Biochemist: The target is the phosphatidylglycerol/phosphatidylinositol transfer protein from Penicillium.

Target sequence: MKFSKFAFPIFLASTLATSTSDFEWKSCGLDSDIFHPLEVEMSPDSPKSGEPVNINFKGTLSKPIEDGSSALVTVHMNFIKIYQKEVDICGDFLDGTGISCPIPPGDLSITKTYMRGFPDFPPMIITTHVKAYTADEADIACLVLMLDKPARFDLK

Starting minibinder: DPLYDEFMEELRAEIRRQAREDPDDARRQMELVEQQLELAEREAEERGDEEARKQVRFYRDLLELFRDEMRRAAQ

In silico complex, binder last:
Amino acid sequence: MKFSKFAFPIFLASTLATSTSDFEWKSCGLDSDIFHPLEVEMSPDSPKSGEPVNINFKGTLSKPIEDGSSALVTVHMNFIKIYQKEVDICGDFLDGTGISCPIPPGDLSITKTYMRGFPDFPPMIITTHVKAYTADEADIACLVLMLDKPARFDLK
Amino acid sequence: DPLYDEFMEELRAEIRRQAREDPDDARRQMELVEQQLELAEREAEERGDEEARKQVRFYRDLLELFRDEMRRAAQ
């Protein structure tokens, strides 16, 4: 039954709830960006408190990523900005991944592991906005990562 | 809970930086936390379940972090 004058399907939070997925991502970048994202995956899909979390970034580079490249990482928890920091891509971000700059153009897959995981928070939406650029401020990528952490029944 | 405490201390460090670098924005975030805490407290009175109580605890802890660091930055 469809009522066109009723527009509650506009609220995107209900689509997240119906998907049962804890993690989604999208590109906010342009075709001219150096990194063309194909997939961003979080593993495991629904991490337990304290469980290590892997994030894999897959896509293609049209140009190399060189030293001096950085990303502005902004994190919101339920619309409250709790973190904003410029991260050295070739330094701290790539450390431990087995990849070093310059990263050659072509296919790219980077996995970053966060060994501590998340604590036992109440249900919330965690949004991470990543804007990456070269030392000369050319656009590398723009990504939005969204983690919907639902209520859990079974923490012992 | 040591993992929760450790994470909250990392948040404190980031809030400290934010309060120093852009105090007007940090105040706006603190006001949002105050609003969320008020809503969470009303929900906890109505529902009384564990998830509602965890939400109140989280926003209280977060508000305390903002208040501490905003006060520190004003010295």
């Amino acid at each position: 039954m469809k009522f066109s004058k009723f527009a509650f399907p506009i609220f995107l939070a209900s689509t997240l709830a119906t998907s049962t997925s804890d993690f989604e991502w999208k590109s906010c970048g342009l075709d001219s960006d150096i990194f063309h994202p194909l997939e961003v995956e979080m593993s495991p899909d629904s991490p337990k408190s304290g469980e290590p979390v892997n994030i894999n970034f897959k896509g293609t580079l049209s140009k190399p990523i060189e030293d001096g490249s950085s990303a502005l990482v902004t994190v919101h928890m339920n619309f409250i900005k709790i973190y904003q920091k410029e991260v050295d891509i070739c330094g701290d971000f790539l450390d431990g991944t087995g990849i070093s700059c310059p990263i050659p153009p072509g296919d790219l897959s980077i996995t970053k592991t966060y060994m501590r995981g998340f604590p036992d928070f109440p249900p919330m939406i965690i949004t991470t906005h990543v804007k990456a650029y070269t030392a000369d401020e050319a656009d590398i990528a723009c990504l939005v990562l969204m983690l919907d952490k639902p209520a859990r029944f079974d923490l012992k | 809970d040591p993992l929760y405490d450790e994470f909250m201390e990392e948040l404190r460090a980031e809030i400290r930086r934010q309060a120093r670098e852009d105090p007007d924005d940090a105040r706006r975030q603190m006001e949002l936390v105050e609003q969320q805490l008020e809503l969470a407290e009303r929900e906890a009175e109505e529902r009384g379940d564990e998830e509602a109580r965890k939400q109140v605890r989280f926003y209280r802890d977060l508000l305390e972090l903002f208040r501490d660091e905003m006060r520190r930055a004003a010295q």

Structural biologist: Every structure and binding outcome here is computed, not measured.

Biochemist: Does Phe7Met + Glu10Gly + Gln18Leu + Glu51Gln reduce the binder's affinity?

Structural biologist: Yes, predicted affinity falls sharply, and no reliable complex emerges. In the starting binder's first helix, Phe7 rests against target Pro119 and Phe121, and Glu10 forms a salt bridge with target Arg116. Losing that ring and charge may matter, but no substitution is isolated.

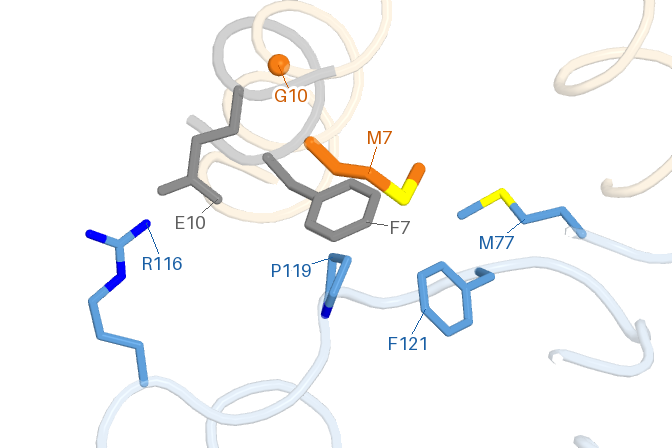
Phe7Met + Glu10Gly near target Arg116, Pro119 and Phe121, with old side chains gray, new ones orange and target residues blue. Only one of the repeated predictions is pictured each time, with dashes for its possible hydrogen bonds; the description keeps to bonds found in a majority of the models.

Biochemist: What is the net effect of Phe7Ile + Glu10Ala + Arg17Trp + Tyr59Phe?

Structural biologist: A large predicted loss, again without a dependable pose. The same ring and charge go, along with the side chains that hydrogen-bond to the target's Gln84 backbone (Arg17) and Asn78 (Tyr59).

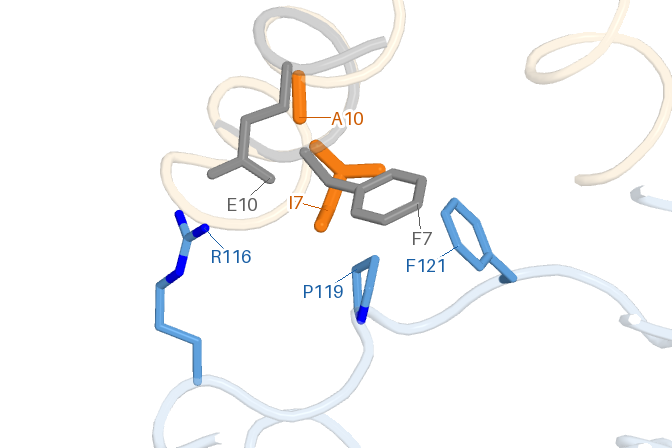
Phe7Ile + Glu10Ala, overlaid on the earlier pose, near target Arg116, Pro119 and Phe121.

Biochemist: Suppose Phe7Glu + Glu9Asp + Glu41Arg + Asp61Glu were present. Would the binder be poorer?

Structural biologist: Yes, far poorer in the model. Glu7 gains a salt bridge with target Arg116 but puts a charge against nonpolar Pro119 and Phe121. The other three positions make no lasting contact, so I suspect position 7.

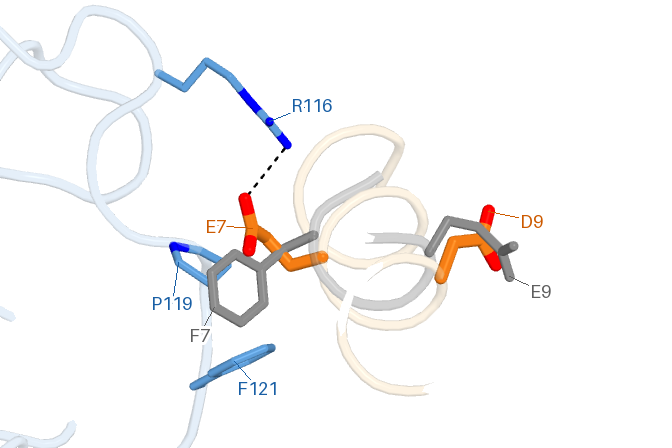
Phe7Glu + Glu9Asp, with target Arg116, Pro119 and Phe121.

Biochemist: Does Glu14Gln + Lys54Phe + Phe58Tyr + Tyr59Asn raise, lower or preserve binding?

Structural biologist: It lowers predicted binding greatly, leaving the pose uncertain. In the binder's third helix, Lys54 can no longer pair with target Asp120, and position 58 brings a hydroxyl to a greasy patch. Either could hurt, as could the other substitutions.

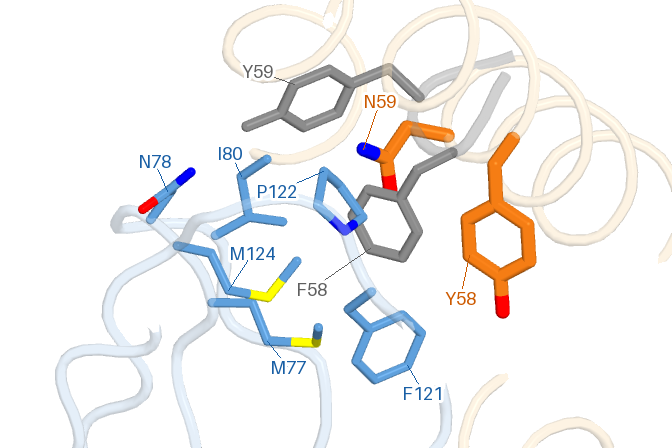
Phe58Tyr + Tyr59Asn, overlaid on the earlier pose, near target Met77, Asn78, Ile80 and Phe121.

Biochemist: Does Leu3Ile + Tyr59Met cost us anything?

Structural biologist: Yes, much of the predicted binding. Ile3 still meets target Pro119, but Met59 loses tyrosine's hydrogen bond to target Asn78 and only grazes Ile80. Poorer packing there is plausible, though Ile3 may contribute.

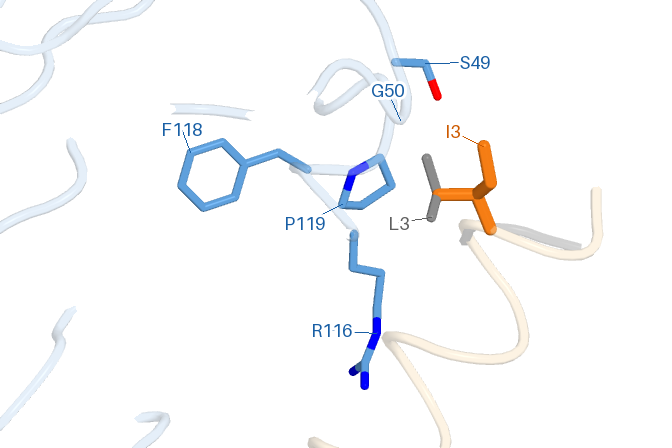
Leu3Ile near target Arg116, Phe118 and Pro119.

Biochemist: Is the Phe58Gln version a better binder than the working design?

Structural biologist: No, it is predicted to be much poorer, with no trustworthy pose. Phe58 lies against target Met77, Phe121, Pro122 and Met124. This lone substitution suggests that a polar amide cannot replace the ring on that hydrophobic surface.

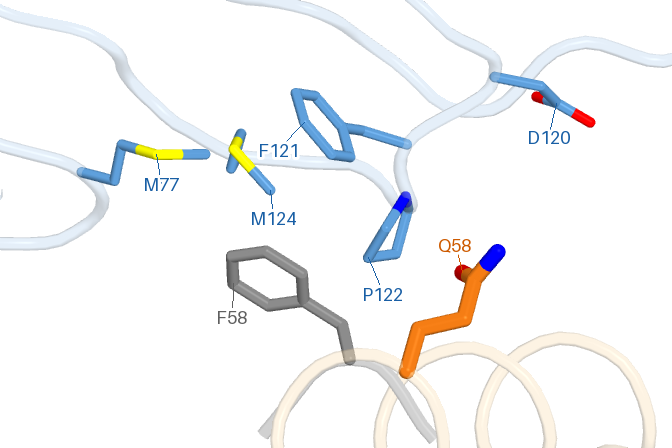
Phe58Gln, overlaid on the earlier pose, near target Met77, Phe121, Pro122 and Met124.

Biochemist: Does Gln18Leu + Gln29Asn reduce affinity?

Structural biologist: No, predicted affinity seems steady. On the binder's second helix, the shorter Asn29 keeps glutamine's hydrogen bond to the target's Lys81 backbone. Leu18, like the glutamine before it, only brushes the target.

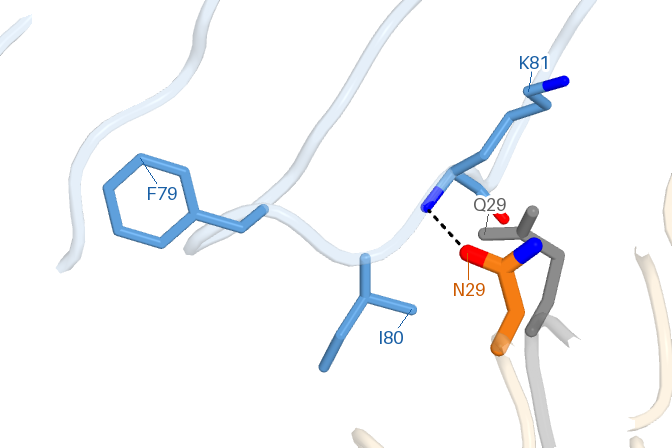
Gln29Asn beside target Phe79, Ile80 and Lys81.

Biochemist: What is the net effect of Arg17Tyr?

Structural biologist: Essentially none in the prediction. Arginine's hydrogen bond to the target's Gln84 backbone gives way to tyrosine leaning on target Lys85, so that bond looks replaceable.

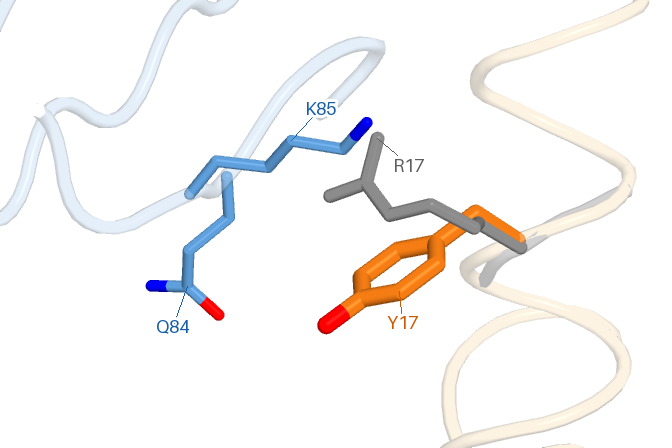
Arg17Tyr near target Gln84 and Lys85, with the old binder overlaid on the new pose.

Biochemist: Would Arg17Glu + Arg27Gln + Gln29Asp + Tyr59Phe make a poorer binder?

Structural biologist: No, it is modelled as about equal. Glu17 forms a salt bridge with target Lys85, while Asp29 and Phe59 give up the hydrogen bonds to target Lys81 and Asn78. Position 27 stays off the interface. Gains and losses may cancel, and we still have the starting design.

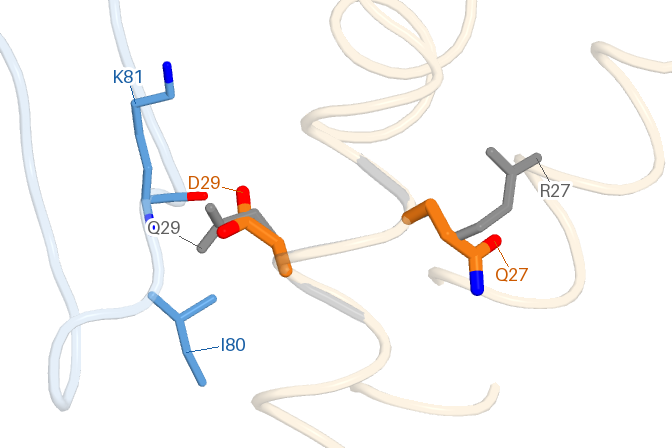
Gln29Asp + Arg27Gln, with target Ile80 and Lys81 and the old binder overlaid on the new pose.

Biochemist: Does Glu51Asp raise, lower or preserve binding?

Structural biologist: It raises predicted binding and enters the working design. Glu51 touches target Ala151, whereas Asp51 also meets Pro123, and the binder's Gln55 gains a hydrogen bond to that proline's backbone. The shorter side chain may let the third helix settle more snugly.

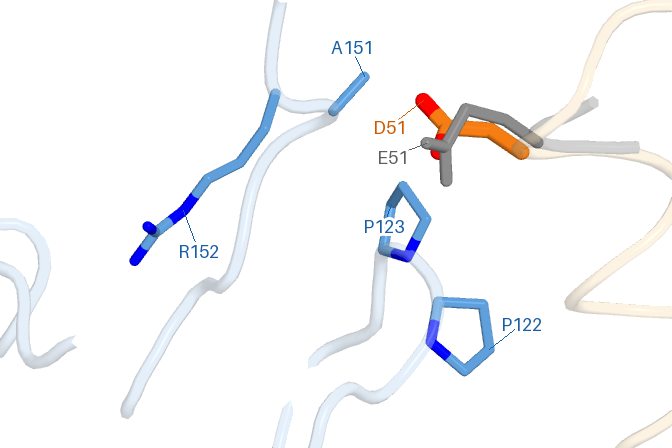
Glu51Asp near target Pro122, Pro123, Ala151 and Arg152.

Biochemist: Does Glu14Pro + Gln18Leu cost us anything?

Structural biologist: No, predicted binding improves, and both carry forward. Pro14 keeps the contact with target Tyr83, and Leu18 now nestles against target Lys81 and Ile82, although the binder's Arg17 loses its hydrogen bond. Proline often bends a helix and might reposition Leu18, which brought no gain alongside Asn29, but neither substitution is tested alone.

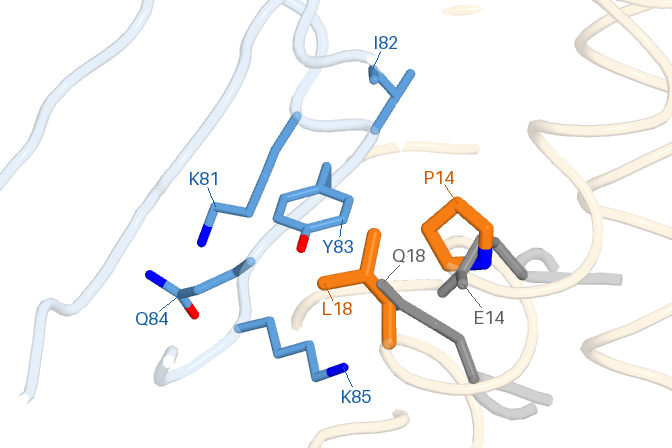
Glu14Pro + Gln18Leu along target Lys81, Ile82, Tyr83 and Gln84.

Biochemist: Is the Gln29Asn version better than this working design?

Structural biologist: No, they are predicted to be on par, so Gln29 stays. Either amide hydrogen-bonds to the target's Lys81 backbone, and asparagine's added contact with Ile80 brings no evident benefit.

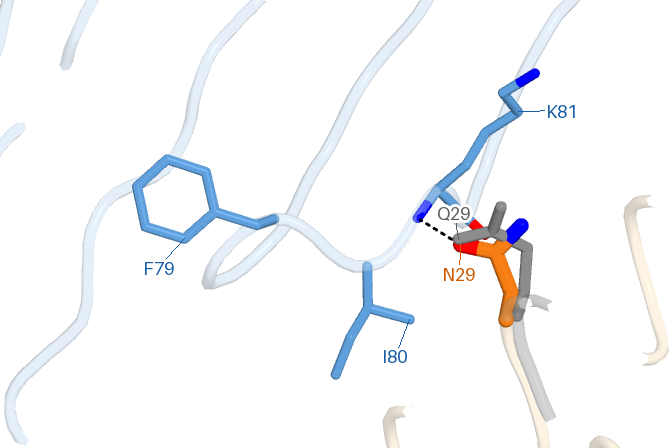
Gln29Asn next to target Phe79, Ile80 and Lys81.

Biochemist: Does Leu11Met + Leu18Val reduce affinity?

Structural biologist: Yes, computed affinity drops steeply. Met11 reaches target Ile82 better than leucine does, but Val18 loses hold of target Lys81 and Ile82. Valine may be too short, though Met11 could share the blame.

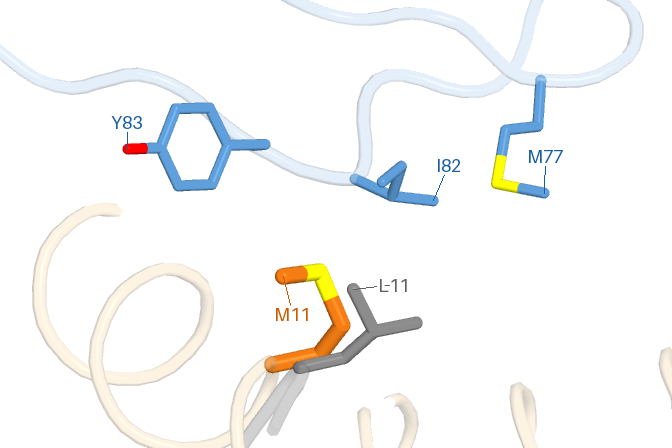
Leu11Met near target Met77, Ile82 and Tyr83.

Biochemist: What is the net effect of Gln29Trp + Val33Ile + Lys54Phe + Phe58Leu?

Structural biologist: A large predicted loss, with no credible pose. Bulk increases opposite target Ile80 and Lys81, the charged partner of target Asp120 disappears, and the ring against target Met77 and Met124 goes. Their effects cannot be separated.

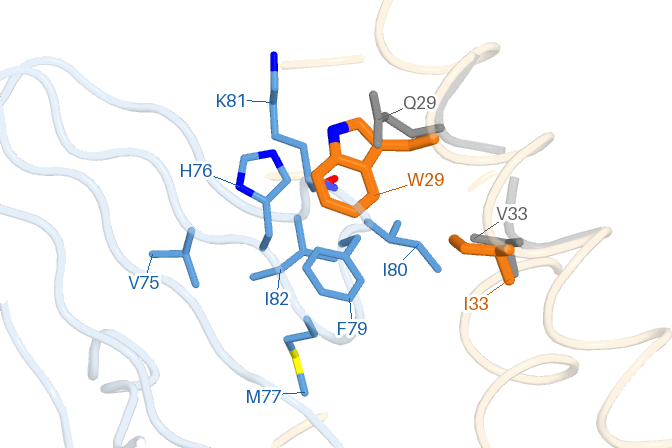
Gln29Trp + Val33Ile, overlaid on the earlier pose, near target Phe79, Ile80 and Lys81.

Biochemist: Suppose Glu6Leu + Val33Ala + Leu39Arg + Tyr59Phe were present. Would the binder be poorer?

Structural biologist: No, it is predicted to be better, and all four join the working design. Phe59 lies against target Asn78 and Ile80 without a hydrogen bond, while Ala33 retreats from Ile80. Leu6 gives up a salt bridge to target Arg116, and Arg39 makes no stable contact. The binder's Leu3 now touches target Arg116, and its Asp1 engages target Ser49 and Pro119. Those new contacts may help, but no single substitution earns the credit.

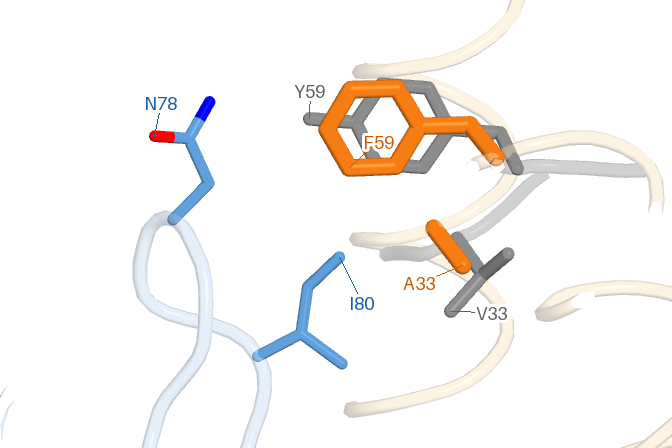
Tyr59Phe + Val33Ala beside target Asn78 and Ile80.

Biochemist: Does Glu10Gly + Pro14Glu + Ile15Thr + Asp51Ser raise, lower or preserve binding?

Structural biologist: It lowers predicted binding drastically, and the pose is unresolved. Gly10 cannot pair with target Arg116 and may loosen the helix. Also replaced are the residues touching target Tyr83 (Pro14) and Pro123 and Arg152 (Asp51), so the cause is uncertain.

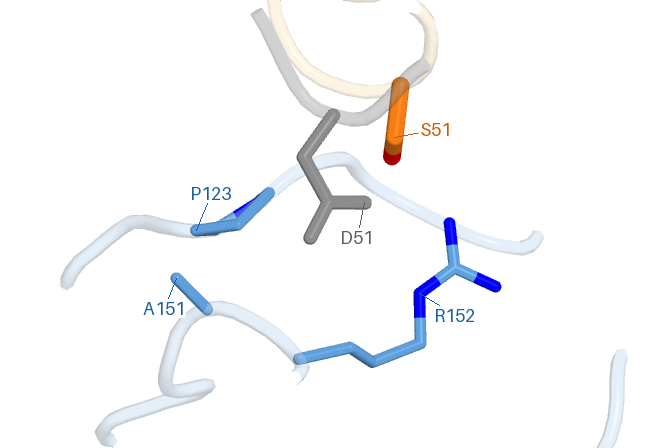
Asp51Ser, overlaid on the earlier pose, near target Pro123, Ala151 and Arg152.

Biochemist: Does Leu3Tyr + Leu18Trp cost us anything?

Structural biologist: Yes, a great deal of predicted binding. Tyr3 leaves target Arg116 for Ser49 and Gly50, and Trp18 keeps target Lys81 and Ile82 but loses Gln84. The binder's Lys54 and Gln36 also lose their bonds to target Asp120 and Asn78, suggesting that the larger rings disturb the overall fit.

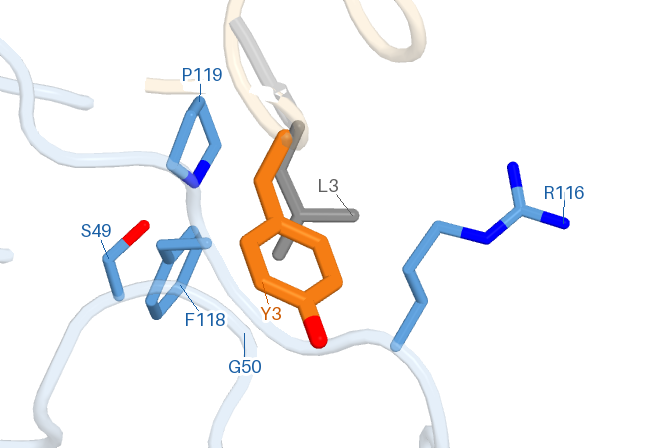
Leu3Tyr near target Ser49, Gly50, Arg116 and Pro119.

Biochemist: Which design is best overall?

Structural biologist: The one carrying Glu6Leu + Glu14Pro + Gln18Leu + Val33Ala + Leu39Arg + Glu51Asp + Tyr59Phe. Its modelled interface is confident, and it is predicted to bind far better than the start.

Final sequence: DPLYDLFMEELRAPIRRLAREDPDDARRQMELAEQQLERAEREAEERGDEDARKQVRFFRDLLELFRDEMRRAAQ

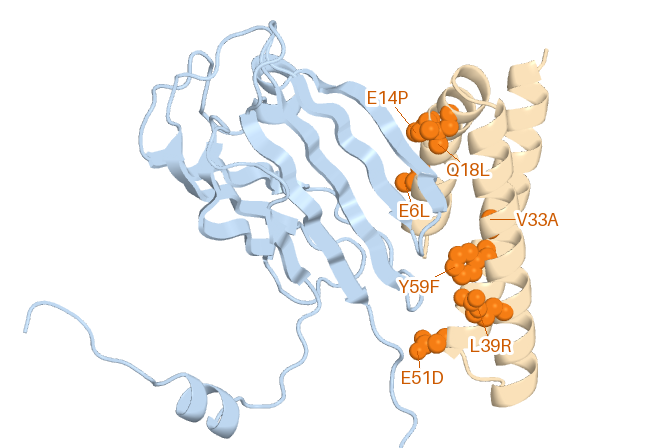
The final complex, with the target pale blue, the binder pale orange and side chains that differ from the start as orange spheres.

Biochemist: What does this target want from a binder?

Structural biologist: The predictions favor phenylalanines at binder positions 7 and 58, covering target Met77, Pro119, Phe121, Pro122 and Met124. Binder Phe59, Leu62 and Phe66 add hydrophobic cover around target Ile80. Leucine suits binder positions 3 and 18, the latter together with Pro14 against target Tyr83.

Around that core, they favor binder Glu10, Asp25 and Lys54 pairing with target Arg116, Lys81 and Asp120, respectively. A short acid suits binder position 51, either amide serves at 29, and 17 tolerates variety.

The clearest thing to avoid is a polar replacement for binder Phe58. Replacing its Phe7, Glu10 or Lys54, or either leucine at 3 and 18, also looks risky, though that evidence comes only from combined substitutions.